The target is the DNA-directed RNA polymerase sigma-70 factor from Bacteroidota.

Target sequence: MHFDLTDVQLMNKIRVGDFDAFRLLFERYYSSLCNFANSRLQDDFIAEDVVQELFTKVWEERTRIKFTGSIKSYLYTAVKNRSLNRLNAEMIRRKHAGAFRSNQNEQASDIDLELEEFRNYLFECIEKLPPRCKTVFEKSRFEDLKQQEIASVMEISVKTVKAQIGKALKLVKTCVELVYPEFSQKN

Starting minibinder sequence: NDDGGDDDDDKRKKLLRKIIIVLKILLNRLWVRYIFSEDDNGERKKLKEKMAEVKEMIKKYQEELAQ

The predicted pose of the binder on its target:
């Protein structure tokens, strides 16, 4: 039994890639952070999305996060800031759209569908690439060939392979951004 | 105790479902990074290793949820 691990002990384990420690930290704070976010957002779905994105970032940044205070304080401050940013964005979206999504209820089903829709659209963008560009890109990303190997198989220069990959990345990014404009905010 | 047994299991499974969502989001973000990575074979290899680790944990937690 490990219910006496401190937040610091959990985070030290998380920093070295311990998913079970990550789960314990998540279980400790998820419900309370969602309640805190919901007090500002007044939308359970959006509140959970904010907290889920926070924990994704905690894992991604685990080796770089520096705590000037408690881990609890860090989490609550981060949820506060993310909730305020989401509230402003949601108010702007509602003003432009007029209608909005309501009655979201099948959360596990919703996330699988959302991720599948995104991936399907990204593949559609790849399908729209010019033929040589598409062939080079697919060999690089899905056939796991190095640039020199692609150049050899296709009987073109490595310089040409690099140019086609660069063109493909630009075209696919632009295409994805037509439906997913937030994609441009990777930074 | 008799009140807590089923409620605690339900709470555990609800939280387990939620962390699985976080892991699926993480996996998708790793995949996007892989698709859009520079042509540095070292970076793509590291991303594939990270994706495999996350996939394994999703599978482990999904198996726990089914119990």
């Amino acid at each position: 039994m490990h219910f006496d691990l401190t937040d610091v002990q959990l985070m030290n384990k998380i920093r070295v890639g311990d998913f079970d420690a990550f789960r314990l930290l998540f279980e400790r704070y998820y419900s309370s952070l969602c309640n805190f976010a919901n007090s500002r957002l007044q939308d359970d779905f959006i509140a959970e999305d904010v907290v889920q994105e926070l924990f994704t970032k905690v894992w991604e940044e685990r080796t770089r996060i520096k705590f000037t205070g408690s881990i609890k304080s860090y989490l609550y401050t981060a949820v506060k800031n993310r909730s305020l940013n989401r509230l402003n964005a949601e108010m702007i979206r509602r003003k432009h759209a007029g209608a909005f999504r309501s009655n979201q209820n099948e959360q596990a089903s919703d996330i699988d569908l959302e991720l599948e829709e995104f991936r399907n659209y990204l593949f559609e963008c790849i399908e729209k690439l010019p033929p040589r560009c598409k062939t080079v890109f697919e060999k690089s990303r899905f056939e796991d060939l190095k640039q020199q190997e692609i150049a050899s198989v296709m009987e073109i220069s490595v310089k040409t392979v690099k140019a086609q990959i660069g063109k493909a990345l630009k075209l696919v990014k632009t295409c994805v951004e037509l439906v997913y404009p937030e994609f441009s905010q990777k930074n | 105790n008799d009140d807590g047994g089923d409620d605690d299991d339900d709470k555990r499974k609800k939280l387990l479902r939620k962390i699985i969502i976080v892991l699926k989001i993480l996996l998708n973000r790793l995949w996007v990074r892989y698709i859009f990575s520079e042509d540095d074979n070292g970076e793509r290899k590291k991303l594939k290793e990270k994706m495999a680790e996350v996939k394994e944990m999703i599978k482990k937690y999904q198996e726990e949820l089914a119990q």

All structures and binding effects described here are computed predictions, and none has been measured.

The first trial makes the change Leu26Ile in the binder's first helix. One would expect this variant to bind the target more tightly than the starting design. Leucine lies against target Thr56, Trp59 and Glu60, whereas isoleucine keeps only the threonine and tryptophan. Its branch near the backbone may fit that surface better while keeping nonpolar atoms away from the glutamate. The variant becomes the baseline, the design on which further changes are made.

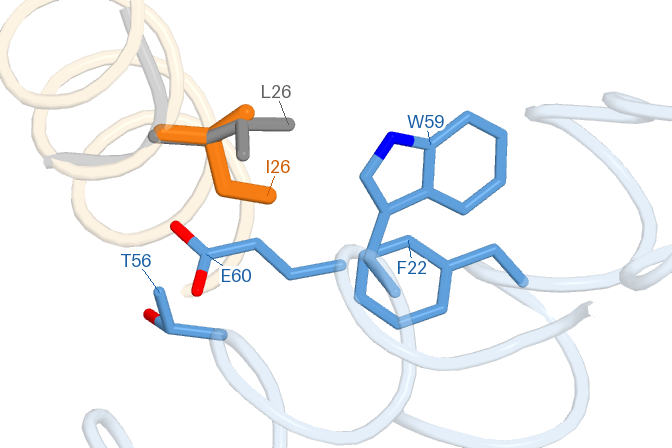
Leu26Ile, with the old side chain in gray, the new one in orange, and target Phe22, Thr56, Trp59 and Glu60 in blue. The close-ups each come from a single predicted structure, whose polar contacts are dashed; the text counts only contacts that most of the models share.

Under Lys18Tyr and Glu53Pro together, predicted binding is impaired. Tyr18 still rests on target Phe26 and Tyr30 but cannot replace the lysine's salt bridge to Glu48. Pro53 gains contact with target Phe19, yet proline lacks a backbone amide hydrogen and may disturb the binder's second helix. Either change could be responsible, and neither is kept.

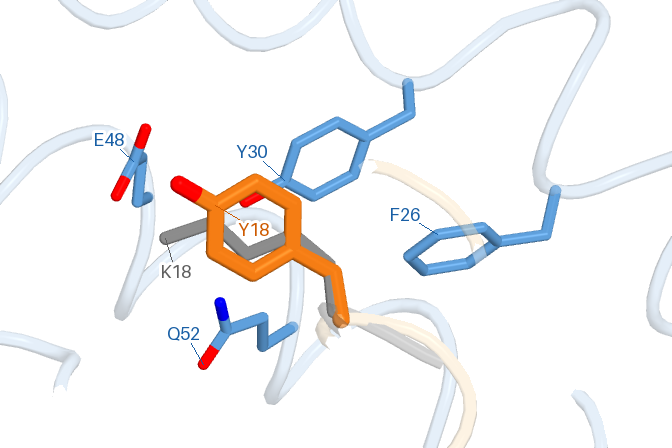
Lys18Tyr beside target Phe26, Tyr30, Glu48 and Gln52.

Computed binding strength for the Glu64Leu variant seems lower than for the baseline. The glutamate, near the end of the second helix, forms a salt bridge with target Arg23, while leucine finds no lasting partner. Losing this charge pair is the likely cost, and the binder retains Glu64.

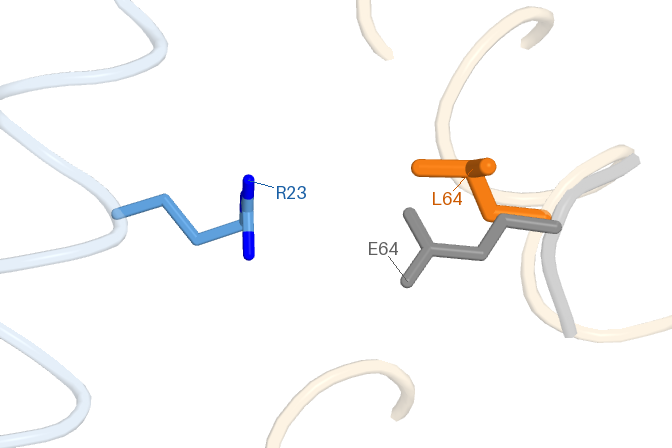
Glu64Leu beside target Arg23.

Introduced together, Leu15Asp and Asn41Glu compromise the predicted affinity. Binder Leu15 lies across target Glu27 and Tyr30; aspartate loses the tyrosine and brings a negative charge up to the glutamate, a plausible penalty. In the binder's loop, Glu41 keeps the contact with target Lys146 and adds a hydrogen bond to the backbone of Gln147. The two effects cannot be separated, and both changes are dropped.

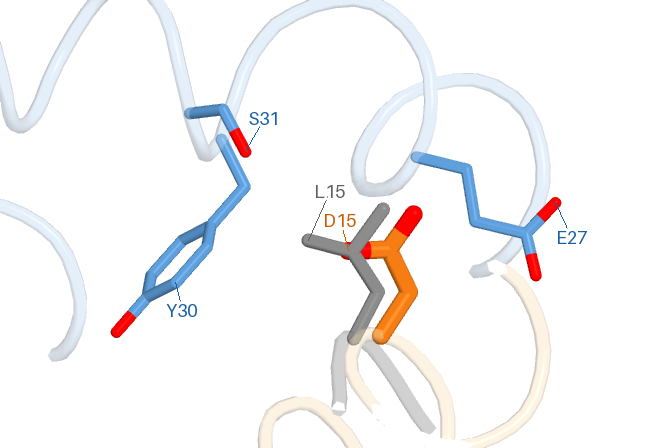
Leu15Asp near target Glu27, Tyr30 and Ser31.

The Val54Thr change seems to do little to predicted binding. Valine in the second helix sits against target Phe19, which the similarly sized but more polar threonine only grazes. Meanwhile, binder Ile26 picks up target Phe22, possibly offsetting the loss. The baseline stands.

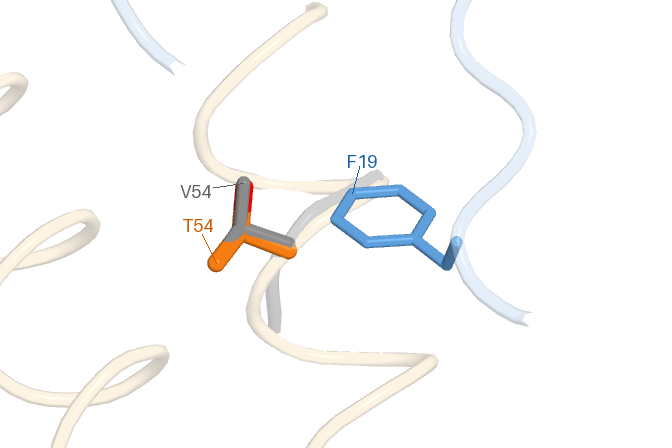
Val54Thr beside target Phe19.

Tyr61Phe appears largely inconsequential for modelled binding. Removing the hydroxyl eliminates hydrogen bonds to target Asp20 and the backbone of Phe19, but the ring still leans on target Arg23. This suggests that those hydrogen bonds add little net benefit. Tyr61 remains in the binder.

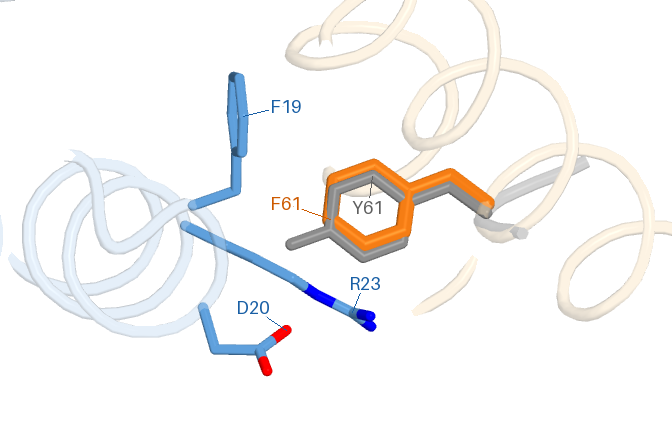
Tyr61Phe with target Phe19, Asp20 and Arg23.

The next trial combines Leu23Arg and Arg44Lys. One would expect this variant to bind far more weakly than the baseline. Binder Leu23 touches target Phe19, whereas arginine holds no stable contact; binder Val54 also loses Phe19, and Tyr61 its hydrogen bond to target Asp20. Lys44 trades packing against target Arg141 for hydrogen bonds to Ser140, while staying near the arginine's like charge. Disruption of the hydrophobic cluster around Phe19 by a charged side chain is a reasonable, though not isolated, explanation. Both changes are discarded.

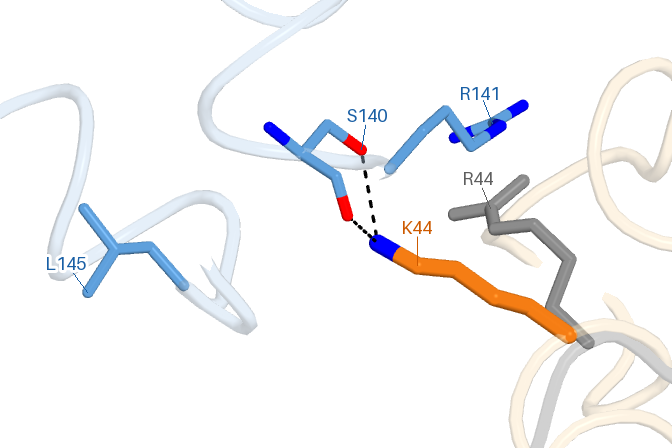
Arg44Lys near target Ser140, Arg141 and Leu145, with the old binder superimposed on the new pose.

With Arg12Lys and Lys48His, predicted binding is essentially preserved. Binder position 12 stays positive and close to target Arg23, so any repulsion presumably persists. His48 gives up the lysine's salt bridge to target Asp144, which appears dispensable in this combination. The baseline is unchanged.

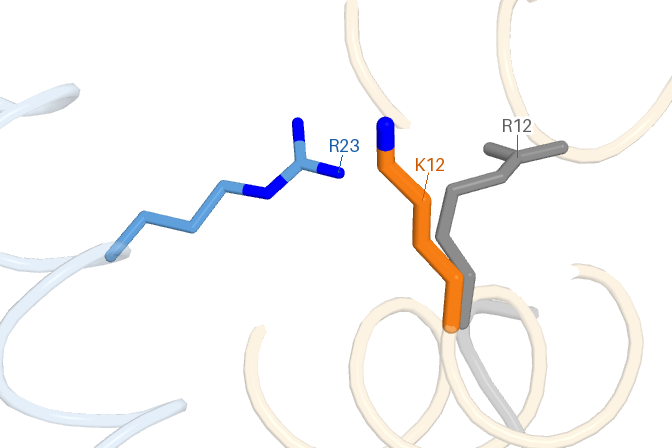
Arg12Lys beside target Arg23.

For the variant carrying Ile19Leu and Lys50Gln, computed binding strength seems higher than for the baseline. Leu19 meets the same target residues as isoleucine, Phe22, Arg23 and Phe26, and binder Leu16 now reaches Arg23 as well. Gln50 just brushes target Arg62, where lysine had no consistent contact. Leucine's greater preference for helices may help, as may removing a positive charge near an arginine, but neither change can be credited alone. Both enter the baseline.

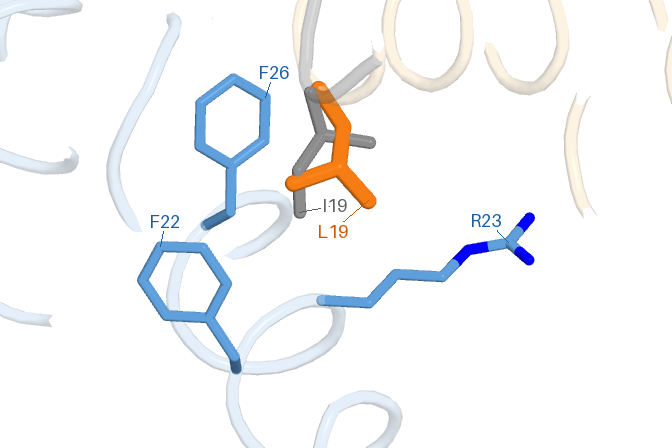
Ile19Leu among target Phe22, Arg23 and Phe26.

Introduced into this binder, Lys18Gln and Tyr61Asp give a predicted affinity that is severely compromised. Gln18 stays against target Phe26 and Tyr30 and hydrogen-bonds to Tyr30 and Gln52, but, like the earlier tyrosine, forfeits the salt bridge to Glu48. Asp61 forms a salt bridge with target Arg23 in place of the ring's packing and the hydrogen bond to Asp20, and binder Leu16 loses Arg23. The new polar contacts apparently cannot replace the lysine's charge, the aromatic ring, or both. Neither change is retained.

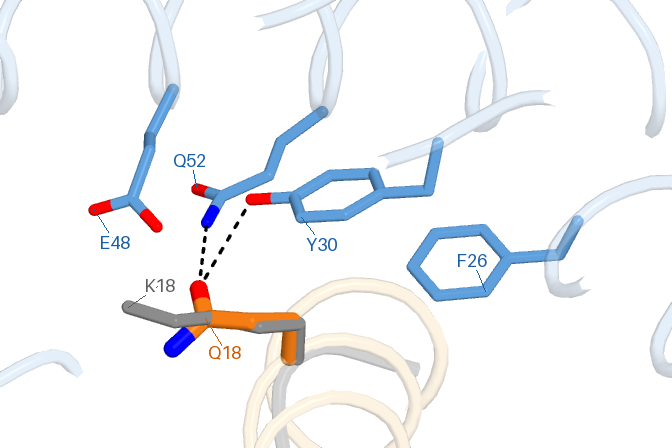
Lys18Gln with target Phe26, Tyr30, Glu48 and Gln52.

The Asn28His change seems to make little difference to computed affinity. Asparagine contacts target Leu115, and the larger histidine extends to Phe118 too. Elsewhere, binder Ile35 and Phe36 gain target Leu122, while binder Arg29 loses its packing with target Glu60 and its hydrogen bond to the backbone of Lys186. Gains and losses may cancel, and the asparagine stays.

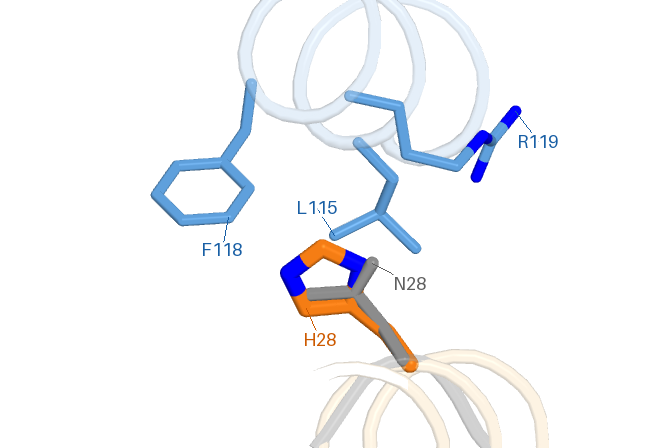
Asn28His beside target Leu115, Phe118 and Arg119.

Ser37Val appears roughly neutral for predicted binding. This loop residue hydrogen-bonds to target Arg141 through its own backbone, which valine does as well, so the side chain probably matters little. The change is not carried forward.

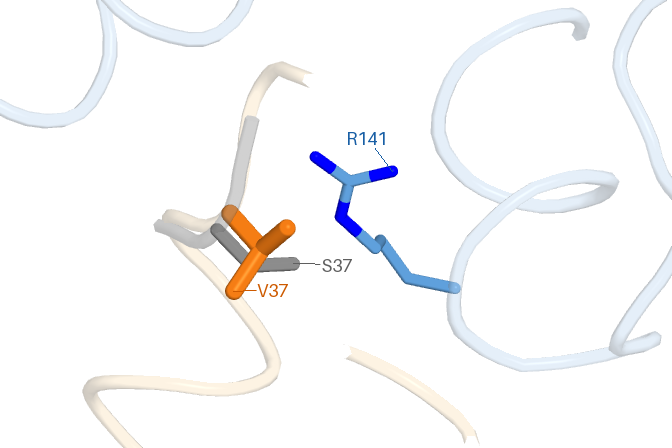
Ser37Val next to target Arg141.

Tyr34Val and Met57Ala are tried together, and one would expect the variant to bind more tightly than the baseline. Binder Tyr34 packs and hydrogen-bonds with target Arg141, which valine scarcely reaches, while Ala57 keeps the methionine's contact with target Phe19. These local contacts do not explain the gain. Smaller side chains may let the binder settle differently, since its Leu23 gains target Phe22, its Asp40 gains Gln147, and its Tyr61 bonds to the backbone of Phe19. Both changes join the baseline, with their separate contributions unknown.

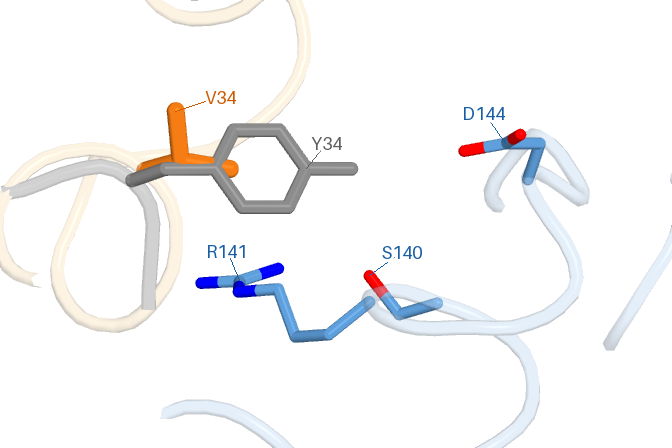
Tyr34Val near target Ser140, Arg141 and Asp144.

Under Asp39Ser and Lys60Arg, modelled binding is about preserved. Ser39 loses only a marginal contact with target Gln147, and Arg60 maintains the lysine's salt bridge to target Asp20, suggesting that either positive side chain serves. The baseline stays as it is.

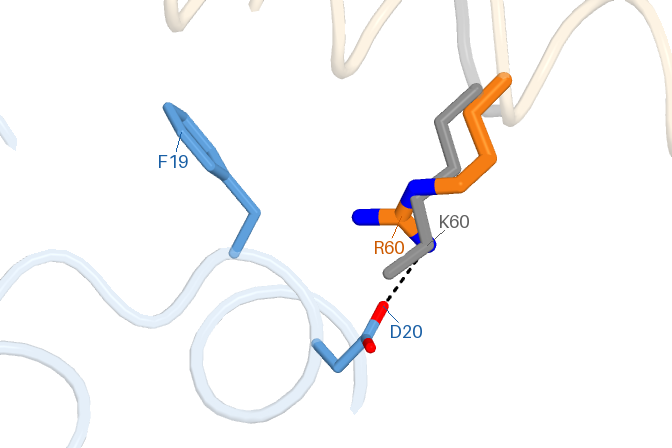
Lys60Arg beside target Phe19 and Asp20.

Predicted binding strength for the Leu19Tyr variant seems about level with the baseline. Tyrosine keeps the leucine's contacts with target Phe22, Arg23 and Phe26 and adds hydrogen bonds to the backbone of target Phe19 and Arg23. There appears to be room for a ring, although the new bonds may only repay the cost of stripping water from the hydroxyl. Leucine is retained.

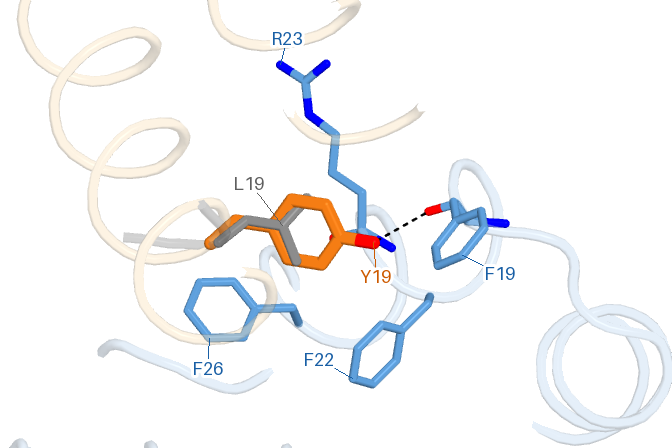
Leu19Tyr among target Phe19, Phe22, Arg23 and Phe26.

Introduced as a pair, Asn28His and Val34Ala leave the computed affinity broadly conserved. Histidine again spans target Leu115 and Phe118, here at the expense of the asparagine's hydrogen bond to Arg119. Alanine, like valine, only skims target Arg141, so shortening this side chain probably sacrifices little. Neither change is adopted.

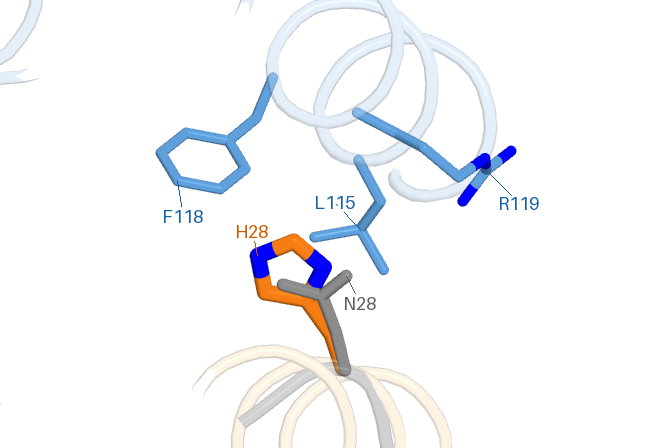
Asn28His with target Leu115, Phe118 and Arg119.

The Glu53Asp change seems to do next to nothing to predicted binding. Both acidic side chains lie against target Phe19, so the shorter one preserves charge and contact alike. The baseline keeps its glutamate.

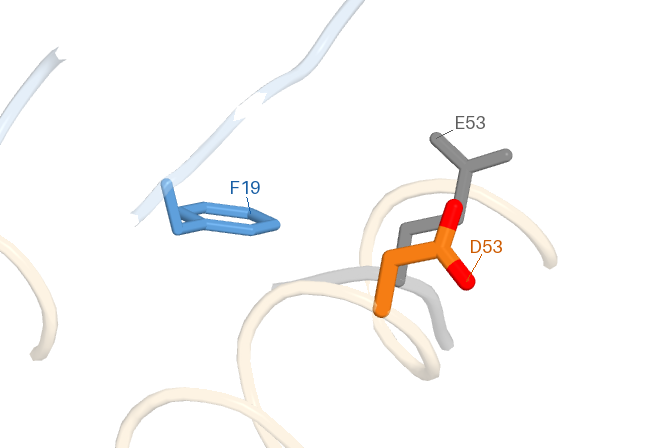
Glu53Asp beside target Phe19.

The best design overall carries Ile19Leu, Leu26Ile, Tyr34Val, Lys50Gln and Met57Ala. It is predicted to bind far better than the starting design, and its interface is modelled with confidence.

Final sequence: NDDGGDDDDDKRKKLLRKLIIVLKIILNRLWVRVIFSEDDNGERKKLKEQMAEVKEAIKKYQEELAQ

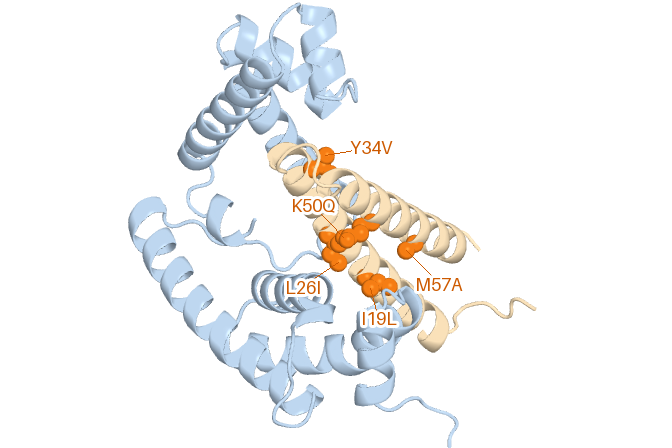
The final complex, with the target in pale blue, the binder in pale orange, and side chains that differ from the start as orange spheres.

Against this target, the predictions favor a binder whose first helix lays hydrophobic side chains across two surfaces. Binder Leu19, Val22, Leu23 and Ile26 cover the aromatic patch of target Phe19, Phe22, Phe26, Phe55 and Trp59, with isoleucine preferred to leucine at 26 and either leucine or tyrosine accepted at 19. Binder Trp31, Val32, Ile35 and Phe36 cover a second patch that includes target Phe118, Phe123, Phe137 and Phe183, although no trial tests these positions.

Around that core, the predictions favor glutamate at binder position 64 for target Arg23 and accept lysine or arginine at 60 for Asp20. Less certainly, because the evidence comes from paired changes, they favor leucine at 15, lysine at 18 facing target Glu48, glutamine at 50, small side chains at 34 and 57, and an aromatic ring at 61. They argue against charged residues at 15 and 23, proline within the second helix, and giving up the salt bridges from 18 and 64. Extra hydrogen bonds alone bring no reliable gain in predicted binding.